# A nanobody against an Exiguobacterium methyltransferase

The target is a class I SAM-dependent methyltransferase from Exiguobacterium.

Target sequence: MHEQVTKKAARLDSLQRMPAEEVLSYLSLAPDDHVLDLGAGTGYLSLPLAPLVTRVFAADHDQSILDYLETKALKLGLTNVSPLLADFRKLPLANGTIDKTVASISLHEVSPLHDALTEIYRTLKPGGRFLCLELEKQATARGPRVTANEMEQSMRASGFNILEIVHPDSTIANQPVYIIIAKKEA

Starting nanobody, numbered sequentially along the chain: QVQLVESGGGVVQPGRSLRLSCAASGSLSSLFAMGWYRQAPGKQRELVASILVKRSVTNYADSVKGRFTISRDNSKNTMYLQMNSLKPEDTAVYYCYAFELEFINGNPEGEYNYWGQGTQVTVSS

The two are predicted to dock like this:
Amino acid sequence: MHEQVTKKAARLDSLQRMPAEEVLSYLSLAPDDHVLDLGAGTGYLSLPLAPLVTRVFAADHDQSILDYLETKALKLGLTNVSPLLADFRKLPLANGTIDKTVASISLHEVSPLHDALTEIYRTLKPGGRFLCLELEKQATARGPRVTANEMEQSMRASGFNILEIVHPDSTIANQPVYIIIAKKEA
Amino acid sequence: QVQLVESGGGVVQPGRSLRLSCAASGSLSSLFAMGWYRQAPGKQRELVASILVKRSVTNYADSVKGRFTISRDNSKNTMYLQMNSLKPEDTAVYYCYAFELEFINGNPEGEYNYWGQGTQVTVSS
């Protein structure tokens, strides 16, 4: 019964991922930032974010994955990672409280996507930034994927200004990715 | 195993400058980030400036942006904080911080964090 929790954490920790510092370099982090990691998983971005900012809210819908991440953060001596059990379509966060949001390989499964984007926008402070990292849609891909163009259009429809769209050489799960950096107007 | 030693603190008049140094004794083989925290009396410790080592990306709290500069000398395993245009509200104990983080296939694994003992900076007329 508990095998699935251990197998999921092991699968997430075994995924090939691009260097976290490459992703974070697009975000213009500041030491006094409150950052939301939407779909935190086992901490791919939450853990390297923590030493750079005031607070990381590590959001995920799976409590057992959040328990694993919290144990990992404590072993790393990180005390500013706050697990947040959440449905991404209705975040338990007040309006305008987050400086930066990151979502790594987490939005492609949300239906409807618009509801999650609305919550990201709502929780961001004016001038706040949102970084979206997703797998490219490929002809052979299984499961739902959102193209960079579709994600860009959805983000604009939710009120975001798009600052940059990047198609790096780096991969996740040995597959091409895109990164979109967006801003909530001041 | 690793010790961080700060130096360069002192008492200065407003508008003057100080340069803090943080020397690491020992090897920092998986160094991910370094930074400076400060703690004023009765306040919580706050991150003032940080540097992401591999890409040399620097970040600053709004209260010090434009006045403080963080830098590293890789050959000496030393980090610096140049503090210009000092104000009374900059008065605090300043702590050097180093964060090691190993990555396996891009996933963060194993780490150590290190703190210095702190150096006092006092800005008063």

All structures and outcomes here are computed, so every statement about binding is a prediction from a modelled interface and not a measurement.

## The CDR3 and CDR2 loops

The first variant is E109Q. Binder E109, in CDR3, lies close to target D13, which is also negatively charged. The variant ranks about the same as the starting design, which remains the incumbent. Q109 only grazes target D13 and K72, and binder L52 slips off target E21. Removing the charge may relieve some repulsion, but the amide finds little to replace it with.

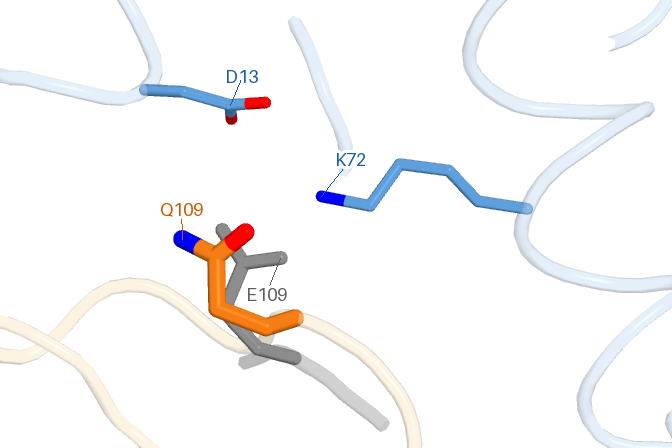
E109Q near target D13 and K72, with the old side chain in gray, the new one in orange and target residues in blue. Throughout, dashed lines are the polar contacts of just the one model drawn; a bond that most other predictions lack is treated as absent in the text.

R55F replaces a CDR2 arginine that rests against target E21 and E22. The variant ranks far worse, and no reliable binding pose emerges. A positive side chain suits these neighbouring glutamates, and a phenyl ring probably fails because it offers them neither charge nor hydrogen bonds.

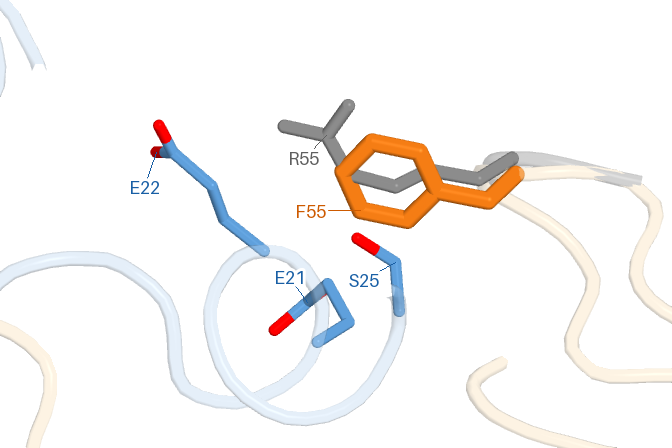
R55F beside target E21, E22 and S25.

In CDR3, P108 lies against target Y44 and L47, and its backbone hydrogen-bonds to target K72. With P108S, the modelled interface deteriorates sharply, and the nanobody cannot be placed with confidence. Proline supplies a nonpolar ring and restricts the backbone, so a small, polar serine plausibly costs both packing and loop shape.

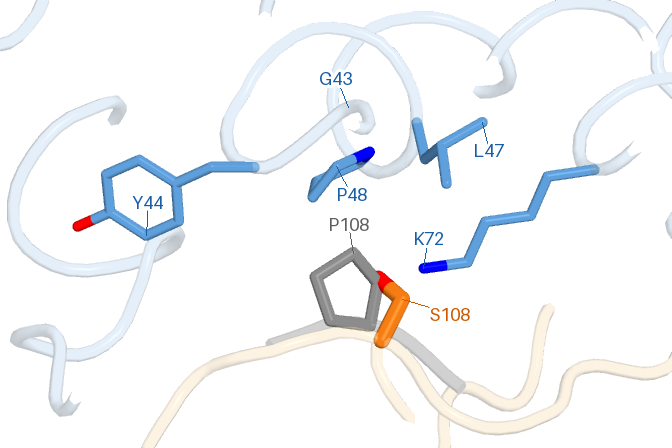
P108S among target G43, Y44, L47, P48 and K72.

N59R/P108A changes the same proline together with a CDR2 asparagine that touches target L29 and P31. The pair comes out far behind in the prediction, again without a dependable pose. Alanine lacks the proline ring, while arginine brings bulk and charge to a nonpolar patch. Either could be responsible.

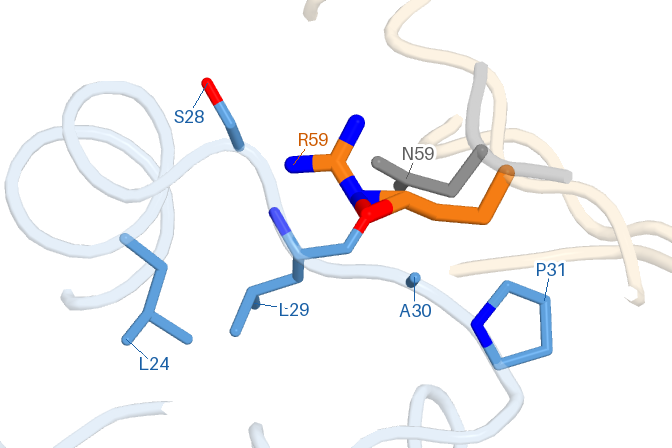
The N59R substitution of N59R/P108A, near target L29, A30 and P31.

F103Y adds a hydroxyl to a CDR3 phenylalanine that only brushes target A20 and E21. This is predicted to diminish binding greatly, and the pose becomes uncertain. Such light contacts do not explain so large an effect.

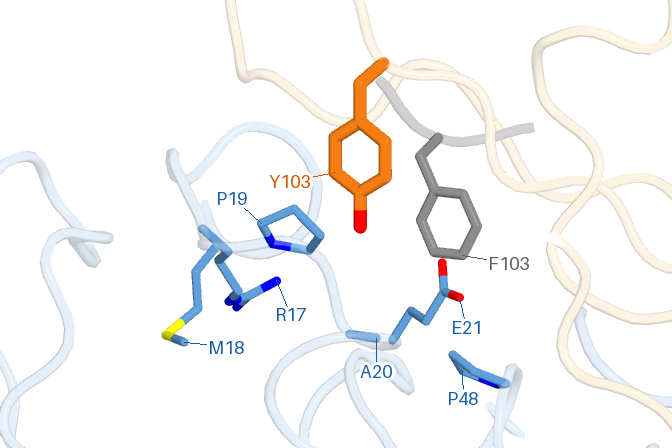
F103Y near target A20, E21 and P48.

## Around target P31 and E21

N59L alters only the asparagine that sits on target L29 and P31. The variant ranks better and becomes the incumbent. L59 keeps both neighbours and also reaches target A30 and L52. Leucine is similar to asparagine in size and branching, so the likely gain comes from covering a hydrophobic patch with hydrocarbon instead of a polar amide.

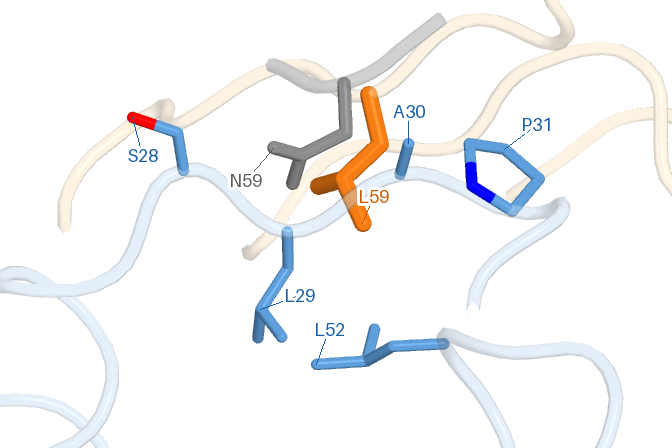
N59L beside target L29, A30, P31 and L52.

F32W enlarges a CDR1 ring that, in the incumbent, leans on target P48. The variant is predicted to bind much more tightly, and W32 is carried forward with L59. The tryptophan spreads across target A20, E21 and P48 and hydrogen-bonds to the P48 backbone. Elsewhere, binder L47, K54 and A61 gain packing against target V53, E21 and D32, respectively. The indole probably helps by combining a broader face with an NH donor that phenylalanine lacks.

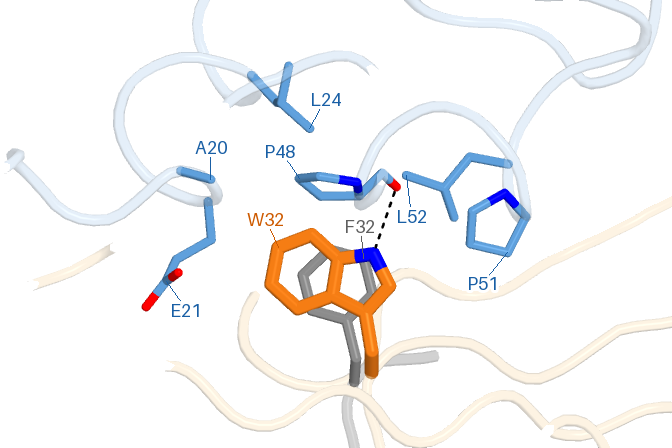
F32W among target A20, E21, L24, P48, P51 and L52.

R55F is now made in the W32/L59 incumbent, where the arginine contacts target E21. It ranks far worse. This time the phenylalanine can be placed, against target E21 and S25, but binder A61, Y97 and F103 lose their packing on target D32, P51 and P48. The ring evidently fits, which suggests that packing alone cannot replace a positive charge on this acidic helix.

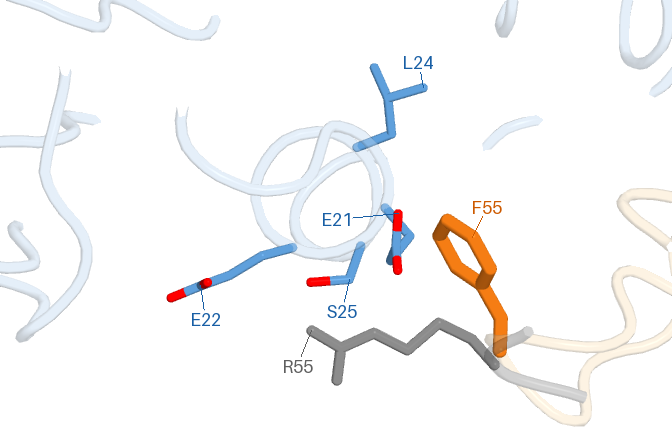
R55F near target E21, E22, L24 and S25.

R55F/L59N exchanges the arginine beside target E21 and also the leucine covering target L29, A30 and P31. The modelled interface deteriorates greatly. Both new residues touch the same neighbours as the old ones, although binder A61 leaves target D32. R55F already does this badly alone, so the pair says little about position 59.

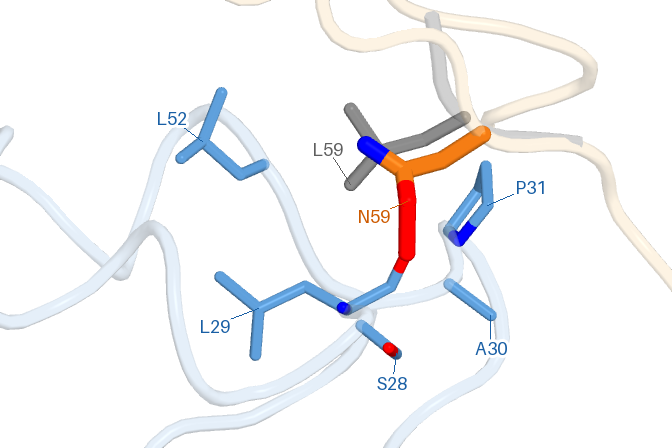
The L59N substitution of R55F/L59N, near target L29, A30, P31 and L52.

## The P48–L52 helix and its neighbours

F103T puts a small polar residue in place of a ring that now rests on target P48. The variant comes out far behind in the prediction. T103 makes no lasting contact with the target. Binder L47 and L52 lose their packing on target V53 and L52, and the salt bridge from binder K54 to target E21 disappears. Since tyrosine also fares badly here, phenylalanine may help to shape CDR3 in a way that tolerates neither shrinking nor an added hydroxyl.

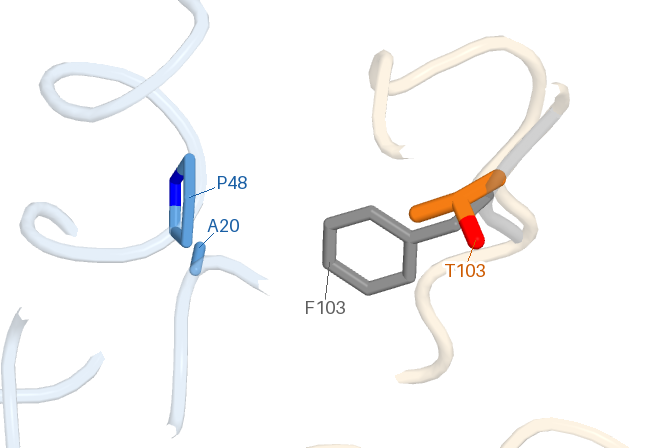
F103T near target A20 and P48.

Y97W replaces a CDR3 tyrosine that lies against target P51 and hydrogen-bonds to its backbone. The variant is predicted to bind more weakly. W97 keeps the packing but not the hydrogen bond. Binder W32 and V57 gain contact with target L24 and S25, while the K54 salt bridge and the contacts with target V53 and D32 are lost. The larger ring may nudge the nanobody aside while failing to stand in for the tyrosine hydroxyl.

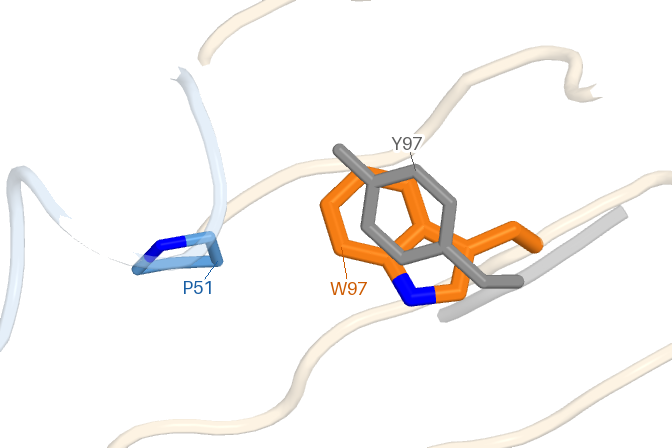
Y97W beside target P51.

L59N, on its own, restores the starting residue over target L29, A30 and P31. It ranks worse than the incumbent. N59 still touches L29 and P31 but no longer A30. Leucine is thus preferred with either phenylalanine or tryptophan at position 32, which supports the view that this patch suits a nonpolar partner.

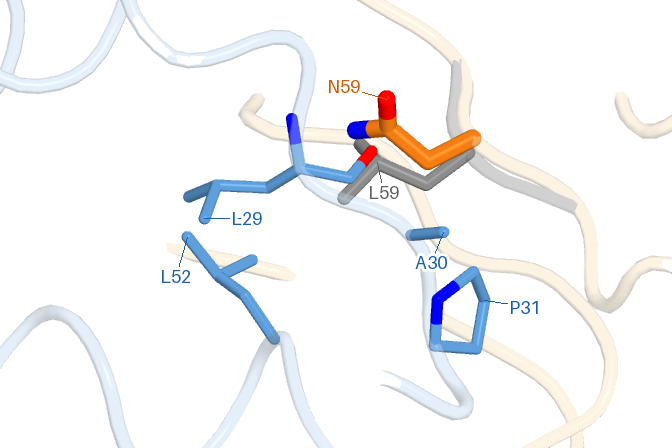
L59N near target L29, A30, P31 and L52.

L52Y changes the CDR2 leucine that meets the target's own L52. It is predicted to diminish binding severely. The tyrosine maintains that contact, but binder W32 loses target A20, K54 loses its salt bridge to target E21, and R55 no longer packs against E21. The bulkier side chain probably displaces its neighbours from that helix.

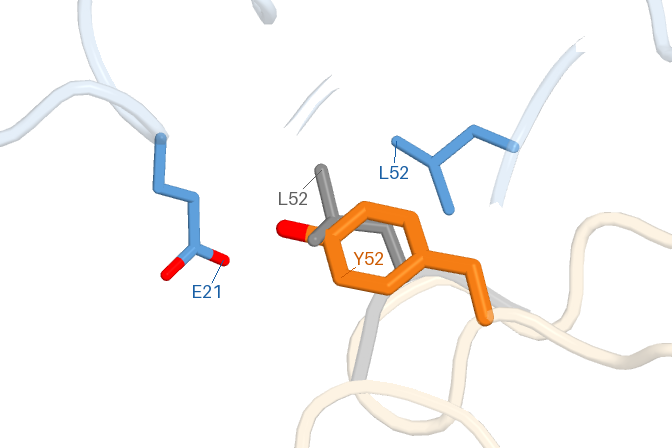
L52Y beside target E21 and L52.

L52I/R55F alters the binder leucine facing target L52 and the arginine facing target E21. The pair ranks far worse. I52 touches target P51 and L52, and F55 shifts from target E21 to L52. Binder W32, L47 and L59 lose target A20, V53 and L29. Losing the arginine could account for the result, so isoleucine cannot be judged separately.

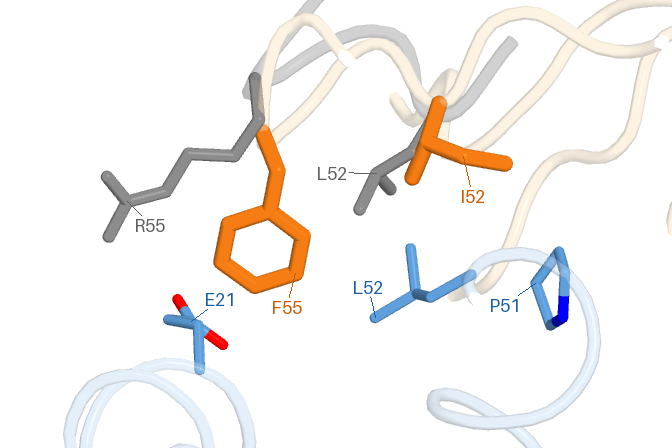
L52I/R55F near target E21, P51 and L52, with the old binder laid onto the new pose.

S50R lengthens a CDR2 serine that makes only glancing contact with target P31 and L52. The modelled interface deteriorates drastically, leaving no trustworthy pose. A long, charged side chain probably has neither room nor a suitable partner between these nonpolar residues.

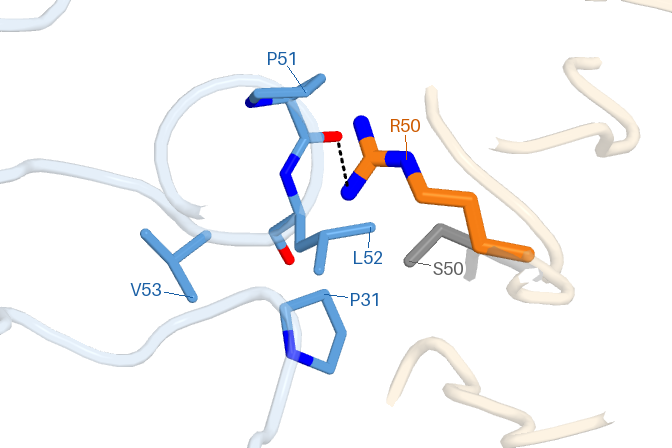
S50R among target P31, P51, L52 and V53.

## CDR1 and the far side of CDR3

W32F/E111I replaces the tryptophan that covers target A20, E21 and P48, along with a CDR3 glutamate that scarcely reaches target L76. The variant comes out ahead in the prediction and becomes the incumbent. I111 packs against target L76. F32 retains target E21 and P48 but gives up A20 and the hydrogen bond. Binder L52 now touches target E21, and K54 and R55 form backbone hydrogen bonds with it. K54 loses its packing and salt bridge there, and binder L47 leaves target V53.

This design differs from the earlier N59L incumbent only by E111I, and it outranks the tryptophan variant that displaced that incumbent. The comparison points to a benefit from isoleucine, probably because it suits a leucine neighbour better than a carboxylate does. It does not show that W32F helps, since W32 and I111 are never tested together.

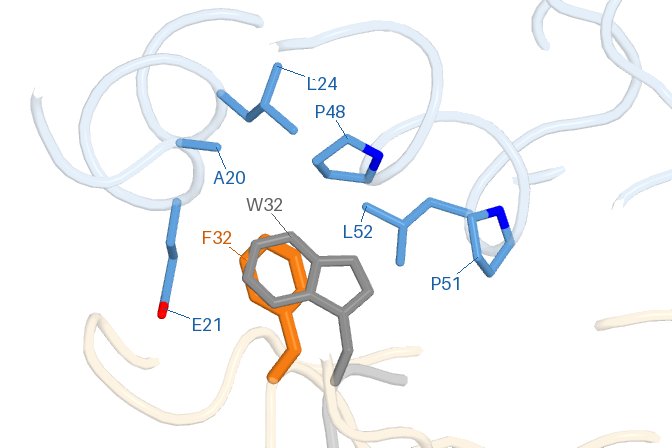
The W32F substitution of W32F/E111I, near target A20, E21 and P48.

The best design overall is therefore N59L/E111I, which ranks far better than the start and has a confidently modelled interface.

Final sequence: QVQLVESGGGVVQPGRSLRLSCAASGSLSSLFAMGWYRQAPGKQRELVASILVKRSVTLYADSVKGRFTISRDNSKNTMYLQMNSLKPEDTAVYYCYAFELEFINGNPEGIYNYWGQGTQVTVSS

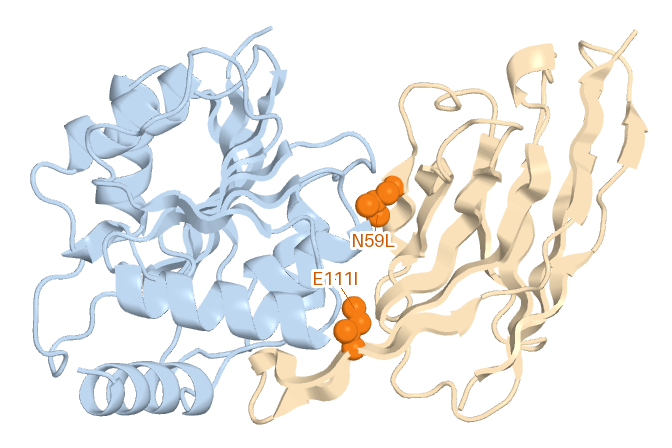
The whole final complex, with the target in pale blue, the binder in pale orange and the side chains that differ from the start as orange spheres.

## What this target wants from a binder

The predictions favor nonpolar side chains on the target's hydrophobic patches: leucine at binder position 59 over target L29, A30, P31 and L52, and isoleucine at 111 against target L76. Position 32 presents an aromatic ring to target P48, with tryptophan preferred in the one direct comparison and phenylalanine present in the best design.

They also favor keeping binder R55, which forms a salt bridge with target E22 in the final model, and P108, which sits on target Y44, L47 and P48. Binder N105 and N107 hydrogen-bond to the target's D13–R17 stretch, although neither is varied. Binder F103 and Y97 are best retained, even though neither is a prominent contact in the final model.

The changes to avoid, according to the predictions, are phenylalanine at 55, serine at 108, tyrosine or threonine at 103, and the bulkier arginine at 50, tyrosine at 52 or tryptophan at 97. Neutralizing binder E109 brings no predicted gain, perhaps because a glutamate there can pair with target K72, as it does in the final model, despite lying near target D13.